# Mutating a nanobody against a transmembrane protein

The target is a transmembrane protein, possibly just one domain of it: MPASASDVLDFWFAEAHAAHWFAASADFDGQIRAQFGGAVEDAANGRLDGWTATPSGWLALLILLDQFPRNLYRHDPRAWATDPAAQRVALSGLSRGDDRQLPAIRRVFAYLPLEHAENPALQRRSVELFEALRVEAPPGEVARFDNFLDYARGHRDVIERFGRFPHRNAVLGRASTADEMDYLARPGAGF

The starting nanobody: QVQLQESGGGLVQAGGSLRLSCAASGIIDNILASAWYRQTPGKQRERIAIIIGDGKTSYVDSVKGRFTISRDDAKNTMYLQMNSLIPEDTAVYYCNLNTGGRYFGKSFWGRGTQVTVSS

This is the structural model for those sequences.
Amino acid sequence: MPASASDVLDFWFAEAHAAHWFAASADFDGQIRAQFGGAVEDAANGRLDGWTATPSGWLALLILLDQFPRNLYRHDPRAWATDPAAQRVALSGLSRGDDRQLPAIRRVFAYLPLEHAENPALQRRSVELFEALRVEAPPGEVARFDNFLDYARGHRDVIERFGRFPHRNAVLGRASTADEMDYLARPGAGF
Amino acid sequence: QVQLQESGGGLVQAGGSLRLSCAASGIIDNILASAWYRQTPGKQRERIAIIIGDGKTSYVDSVKGRFTISRDDAKNTMYLQMNSLIPEDTAVYYCNLNTGGRYFGKSFWGRGTQVTVSS
Repeated sequence: MPASASDVLDFWFAEAHAAHWFAASADFDGQIRAQFGGAVEDAANGRLDGWTATPSGWLALLILLDQFPRNLYRHDPRAWATDPAAQRVALSGLSRGDDRQLPAIRRVFAYLPLEHAENPALQRRSVELFEALRVEAPPGEVARFDNFLDYARGHRDVIERFGRFPHRNAVLGRASTADEMDYLARPGAGF
Repeated sequence: QVQLQESGGGLVQAGGSLRLSCAASGIIDNILASAWYRQTPGKQRERIAIIIGDGKTSYVDSVKGRFTISRDDAKNTMYLQMNSLIPEDTAVYYCNLNTGGRYFGKSFWGRGTQVTVSS
């Protein structure tokens, strides 16, 4: 049974699932695989581009390209294989203002593809977007959006320093430089 | 929860060898780097050897050629083979493990094992 854009969003933004957005959980990963594995493949092959016709469909596609592969393919290059597509899709929807039609918490996931880019210009734009989002944060959620911004700045700093994310090197078969090895040996590497 | 335990330290004569082990308990996901540090009294802890996820290693000059870091993933154990020991190698040796992850990247430390090299 093919998943819809609303199925993706209802699943990801279910209250009970927020705790799993940034943490490893084999059960959560298994649910994503069972319900959305086919959709992730469809997105990777360009078959869901029609979802970008609406802001919600655009966001759902971004989750399939940027988020779900990270759950499905831990320690596997496929975790990042569709990041370039996620970046292109994100930039297109941003040029249309699609993010402005979304609640603040959902905008986080529209911007994460840029935060995940091994590209200095996209990293600067990511920080700018999270800075603006922090200004608009709902009362009572300021600390949460401060945290999102801190991670965006941390990602930007790594790309400014190395031009890439050293924590991906081993999985991608990229030889680490001595400076990158020093970074990997420090607490907090790889976020 | 990951716990690290060093073993294999002790007293050895100059020119001798020791093999330190660092056994990890618990579930370890997404290891970015493992390292050995040492500390002599009154000095800052010094990182002396690194092994990263693809097996590449790096050493400080004072131990290069004499010490070898290695990892046995099946046993969740890291090693430091120390050859041609000199009295200046006397220190407490600590293992360190860094894991990745957006909100669960962590650094773990062992309790240390004493190595004493007598002349």

Residues are numbered sequentially along each chain, not by an antibody scheme. Every structure and effect here comes from a computed model of the interface, not from measurement.

At the start, the nanobody covers the target's helical stretch M181 to A185 and the loop that follows it. Its CDR1 loop also reaches target H75 and H167, while CDR3 meets target F22, A23 and Y151.

## G100R

Problem: Binder G100, in CDR3, only grazes target A189. Is G100R predicted to be favourable or unfavourable for binding?

Solution: Strongly unfavourable, and the candidate cannot be placed reliably on the target. The loop may need glycine's flexibility or small size. The starting design remains the running best.

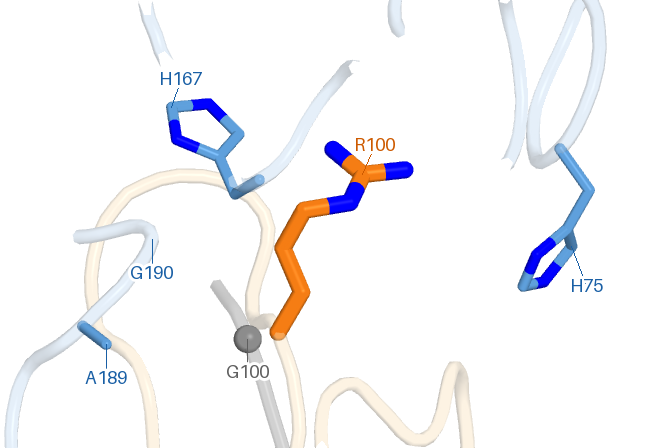
G100R, with the old residue in gray, the new one in orange, and target H75, H167, A189 and G190 in blue. Dashes in these pictures mark polar contacts in a single prediction; the text counts only contacts that most of the models share.

## N98Q

Problem: Binder N98, in CDR3, hydrogen-bonds to the backbone of target L184, A185 and R186 and rests against A185. What does N98Q do to predicted affinity?

Solution: It lowers it sharply, leaving no dependable model of the complex. Glutamine keeps the amide, but its extra methylene probably pushes that group out of register with the target backbone.

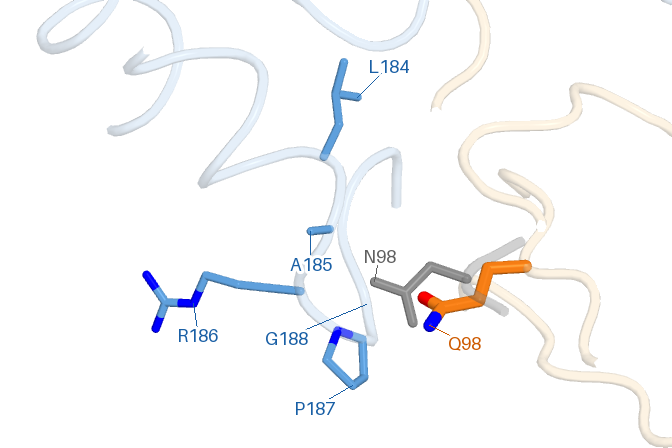
N98Q beside target residues L184 to G188.

## I50Y

Problem: Binder I50, in CDR2, lies against target M181 and A185. Is the I50Y candidate expected to bind less well than the running best?

Solution: No, it is predicted to bind better, and it becomes the running best. Y50 keeps both contacts and adds a hydrogen bond to target D182. Tyrosine seems to suit this mixed surface, offering a ring to the nonpolar residues and a hydroxyl to the acid. Among other shifts, binder R47 gains a hydrogen bond to the backbone of target A185, and binder N30 replaces D29 in bonding to target H75.

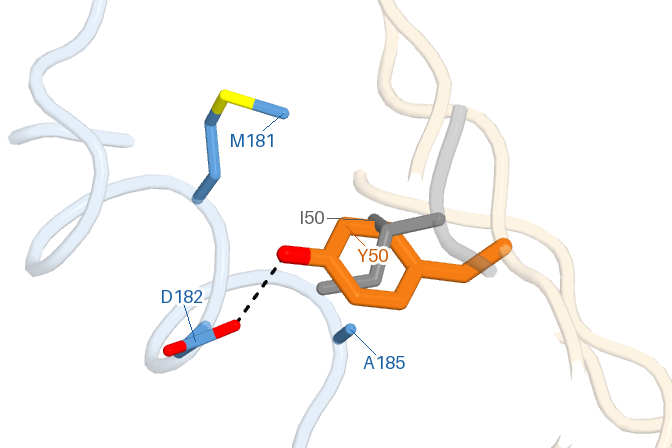
I50Y with target M181, D182 and A185.

## K56W

Problem: Binder K56, in CDR2, leans on target M181. Before K56W goes on the order sheet, is it predicted to hurt binding?

Solution: Yes, badly, and no trustworthy arrangement of the two proteins emerges. Methionine often pairs well with aromatic rings, but this spot may accommodate a slender, flexible chain more easily than a rigid indole.

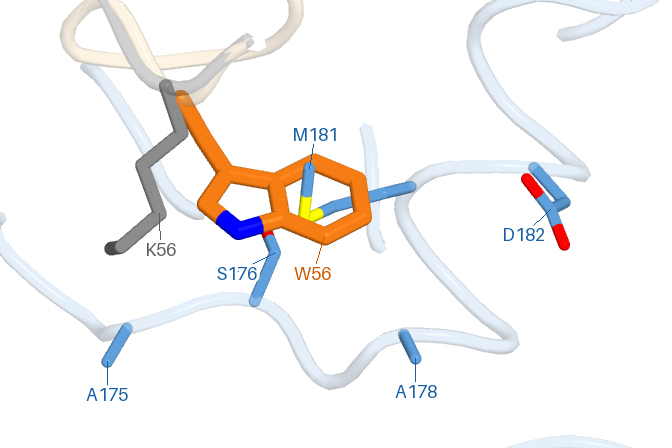
K56W laid onto the earlier design's pose, near target S176, A178 and M181.

## Y103L

Problem: Binder Y103, in CDR3, contacts target F22 and Y151, and its backbone hydrogen-bonds to Y151. Is Y103L favourable or unfavourable for modelled binding?

Solution: Unfavourable, so it is not kept. L103 touches target F22 and F148 but no longer Y151. Binder D29 gains a salt bridge with target R74, while binder N30 loses target H75 and binder Y50 loses its hydrogen bond to target D182. The new contacts apparently do not repay these losses.

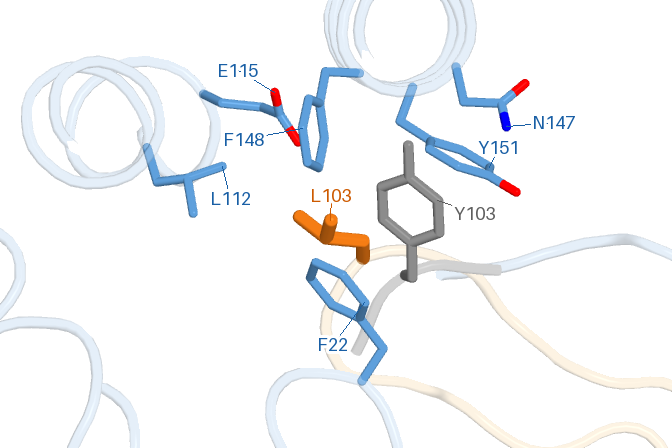
Y103L among target residues including F22, F148 and Y151.

## N98Q on the I50Y background

Problem: With Y50 in place, binder N98 still hydrogen-bonds to the backbone of target L184, A185 and R186. What does N98Q do to computed affinity now?

Solution: It again lowers it greatly, with no reliable binding mode. The improvement in CDR2 does not appear to relax the need for a precise side-chain length here.

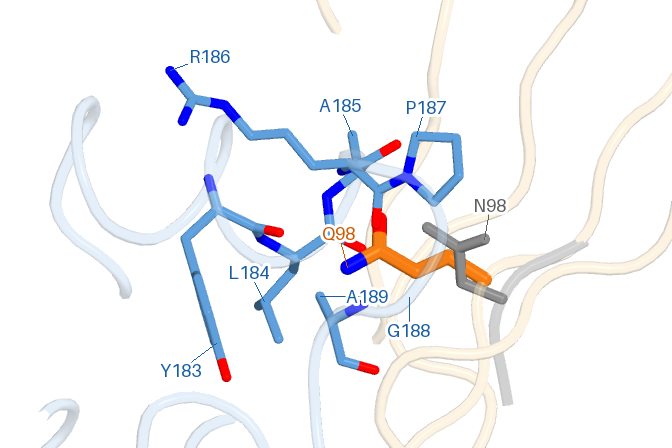
N98Q overlaid on the earlier design's pose, alongside target Y183 to A189.

## N98L

Problem: N98L puts leucine in place of the binder amide that bonds to the backbone of target L184 to R186. Is this candidate predicted to bind less well than the running best?

Solution: Yes, far less well, and its position on the target is uncertain. Leucine is roughly asparagine's shape but has no side-chain donor or acceptor, which suggests that filling the space is not enough.

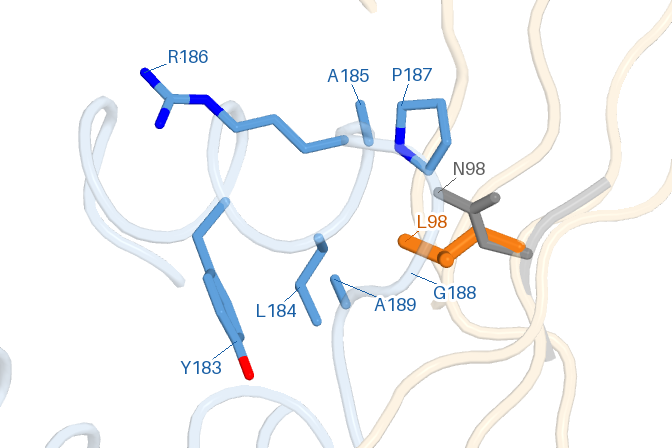
N98L superimposed on the earlier design's pose, with target Y183 to A189.

## S107W

Problem: Binder S107, in CDR3, sits against target P187. Would ordering S107W be expected to cost binding?

Solution: Yes, predicted binding suffers heavily, and the model cannot settle on a complex. Tryptophan can stack on proline, but here it may crowd the same target loop that binder N98 holds.

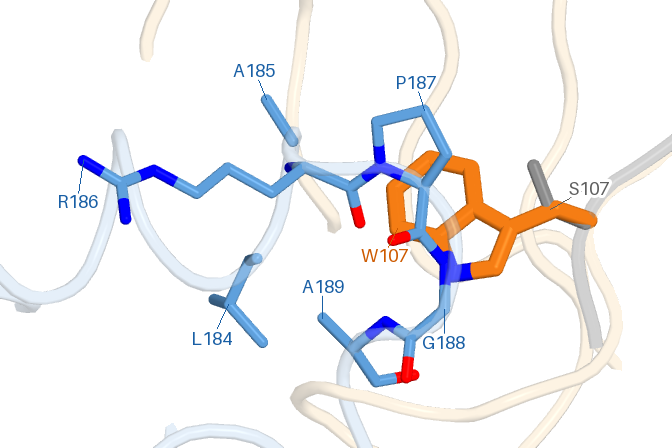
S107W laid onto the earlier design's pose, by target P187 and its neighbours.

## A33W

Problem: Binder A33, in CDR1, touches target A185. Does the prediction make A33W favourable or unfavourable for binding?

Solution: Very unfavourable, with no convincing placement. Contact between two alanines implies closely spaced backbones, probably leaving no room for an indole. The running best still carries only I50Y.

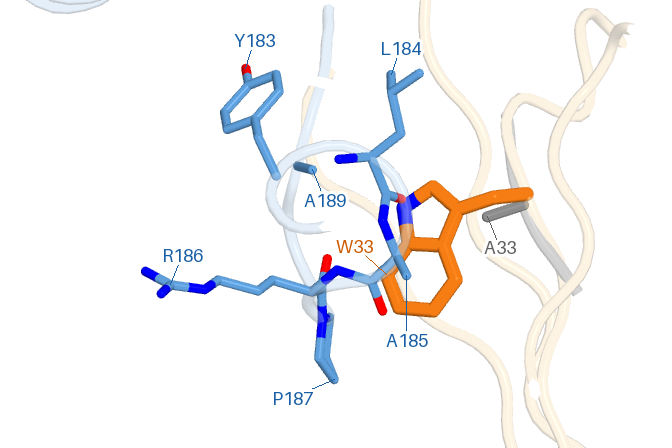
A33W overlaid on the earlier design's pose, near target L184, A185 and P187.

## Y103N

Problem: Binder Y103 rests its ring on target F22 and Y151 and bonds to Y151 through its backbone. What does Y103N do to predicted affinity?

Solution: It raises it greatly, making I50Y+Y103N the running best. N103 hydrogen-bonds to the backbone of target A24. Binder I28 now meets target S25 and A26, binder D29 forms a salt bridge with target R74, and binder F104 leaves target Y151.

A small polar residue probably lets CDR3 and CDR1 settle differently around the target's F22 to S25 loop. Leucine also removes the ring and brings the salt bridge, yet fares worse, so the amide seems to be what matters.

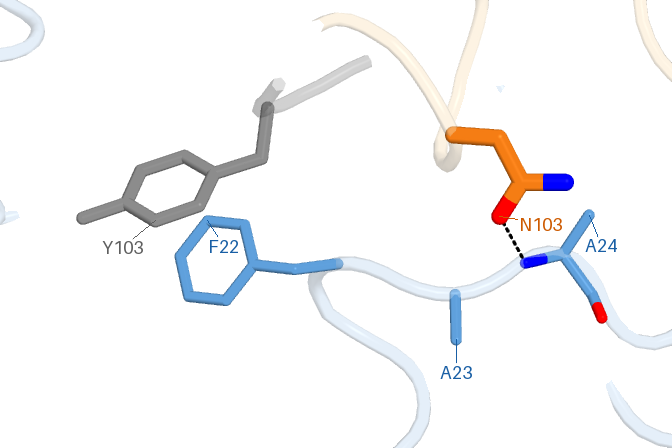
Y103N with target F22, A23 and A24, the old binder laid onto the new pose.

## I52W

Problem: Binder I52, in CDR2, nestles against target M181 and L184. Does the I52W candidate bind less well than the running best in the model?

Solution: Yes, much less well, and no credible complex is predicted. Isoleucine likely fills this nonpolar patch already, so a larger hydrophobic group could hold CDR2 away from the helix.

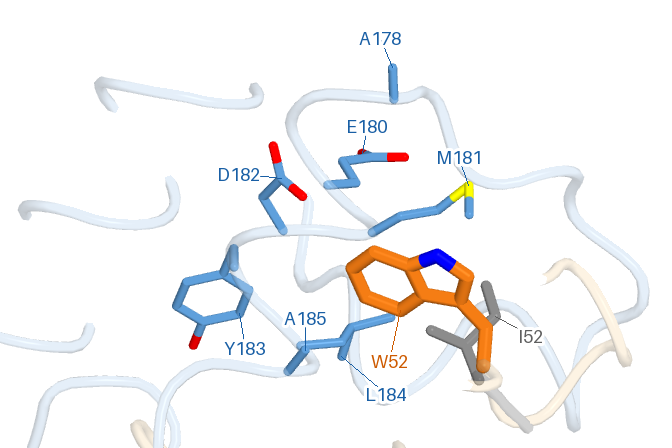
I52W superimposed on the earlier design's pose, facing target M181, L184 and nearby residues.

## R102L

Problem: Binder R102, in CDR3, now hydrogen-bonds to the side chains of target Q67 and N71 and the backbone of W21 and Q67. It also lies along target A23 and A24, bonding backbone to backbone with A23. Before R102L is ordered, is it expected to hurt binding?

Solution: Yes, predicted binding falls steeply. L102 contacts target R70, N71 and R74, but the hydrogen bonds are gone. Binder I28 loses target A24 to A26, although binder L32 and F104 gain contacts. Arginine's reach and hydrogen-bond donors probably anchor this polar region in a way leucine cannot.

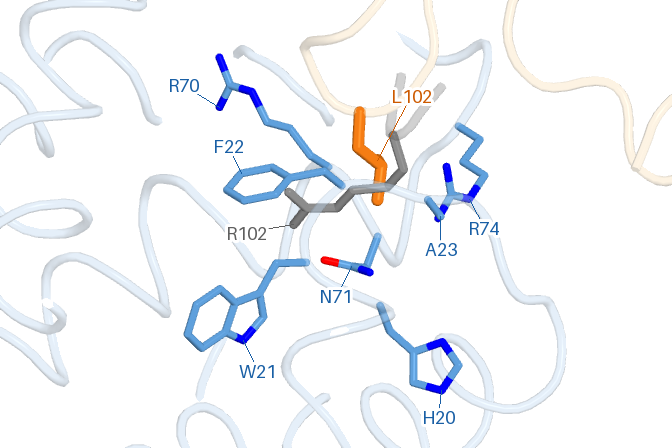
R102L with target residues including W21, A23, R70, N71 and R74.

## G53W

Problem: Binder G53, in CDR2, just brushes target A170. Is G53W favourable or unfavourable for computed binding?

Solution: Unfavourable by a wide margin. W53 does rest on target N169 and A170, but binder I28 comes away from target A24 to A26. The added bulk may tilt the nanobody, gaining local contact at the expense of the fit elsewhere.

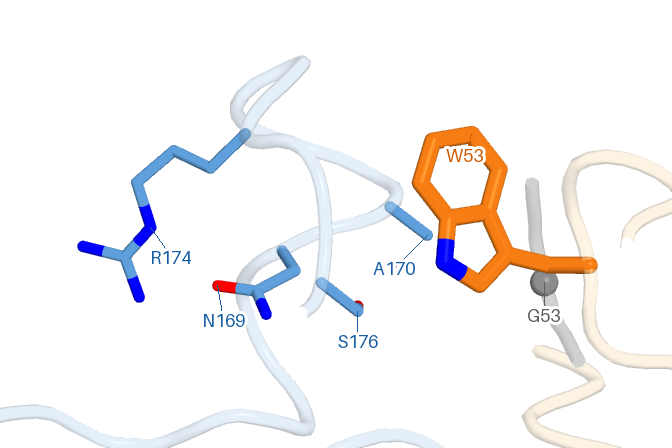
G53W next to target N169, A170, R174 and S176.

## D54P

Problem: Binder D54, in CDR2, makes only glancing contact with target A170 and S176. How does D54P change predicted affinity?

Solution: It lowers it greatly, leaving the bound arrangement unresolved. Such light contacts do not explain the loss. Proline may distort the CDR2 turn by restricting the backbone and removing its NH.

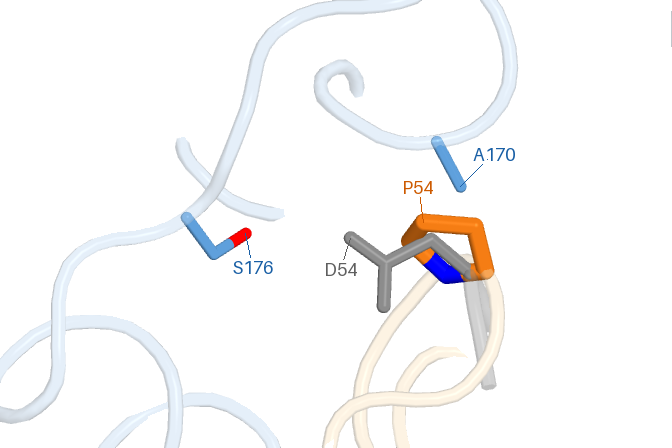
D54P laid onto the earlier design's pose, with target A170 and S176.

## N98D

Problem: Binder N98 now hydrogen-bonds to the backbone of target L184, A185, R186 and G188 and touches P187. Is the N98D candidate expected to bind less well than the running best?

Solution: Yes, far less well, with no dependable placement. Aspartate matches asparagine in size, but its charged side chain cannot donate hydrogen bonds to backbone carbonyls. Together with glutamine and leucine, this suggests that the site needs both asparagine's length and its neutral amide.

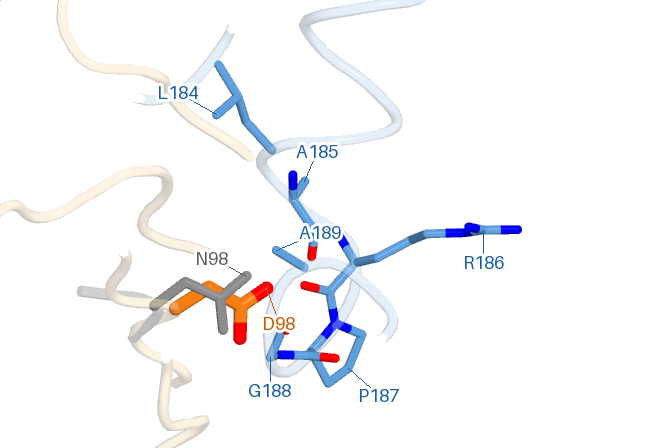
N98D overlaid on the earlier design's pose, along target L184 to A189.

## A33W on the I50Y+Y103N background

Problem: Binder A33 now touches target L184 as well as A185. If A33W goes on the order sheet in this setting, is binding predicted to suffer?

Solution: Yes, severely, and again the complex cannot be modelled with confidence. The space against the helix seems to remain too tight after the change in CDR3.

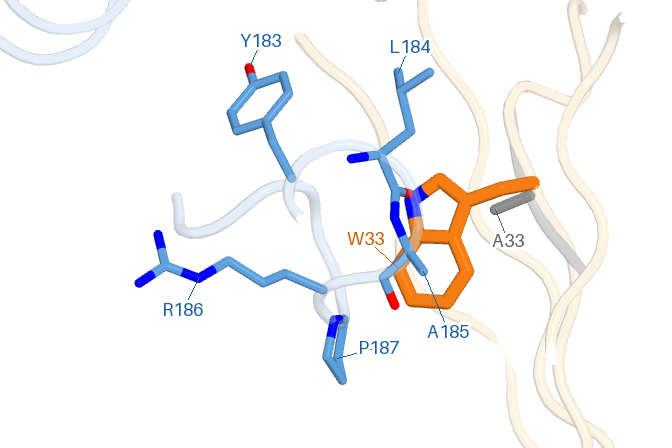
A33W superimposed on the earlier design's pose, beside target Y183 to P187.

## R102Y

Problem: Binder R102 hydrogen-bonds to target W21, A23, Q67 and N71 and lies against A23 and A24. Is R102Y predicted to be favourable or unfavourable for binding?

Solution: Unfavourable, though less so than leucine, and the running best is unchanged. Y102 contacts target R70, R74, A79 and W80 and hydrogen-bonds to the backbone of H75. Arginine's bonds disappear, as does the one from binder N103 to target A24. A ring with a hydroxyl seems to compensate only partly for that network.

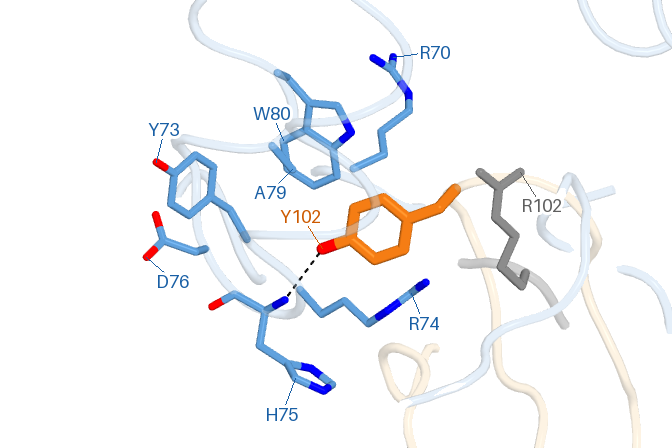
R102Y near target R70, R74, H75 and W80, the old binder laid onto the new pose.

## What this target wants from a binder

The overall best design is I50Y+Y103N, with a confidently modelled interface and far better predicted binding than the start: QVQLQESGGGLVQAGGSLRLSCAASGIIDNILASAWYRQTPGKQRERIAYIIGDGKTSYVDSVKGRFTISRDDAKNTMYLQMNSLIPEDTAVYYCNLNTGGRNFGKSFWGRGTQVTVSS

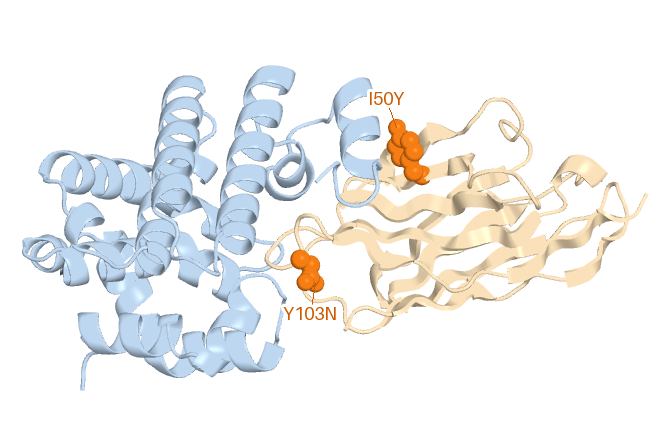
The whole final complex, with the target in pale blue, the binder in pale orange and the side chains of binder Y50 and N103 as orange spheres.

The predictions favour precise polar contacts from CDR3, many of them to the target's backbone. At binder position 98 they prefer asparagine, which holds the end of the target helix and the loop beyond it. At 102 they prefer arginine, which links target W21 and A23 with Q67 and N71. At 103, asparagine bonded to target A24 does better than tyrosine or leucine.

Against the target's M181 to A185 helix, they favour a close, mostly nonpolar fit: a small alanine at binder position 33, isoleucine at 52, and tyrosine at 50, whose hydroxyl can also reach target D182.

They disfavour tryptophan at binder positions 33, 52, 53, 56 and 107, arginine at 100 and proline at 54. In these models a lightly touching residue is not necessarily free to change, and extra bulk is a poor trade for well-placed hydrogen bonds.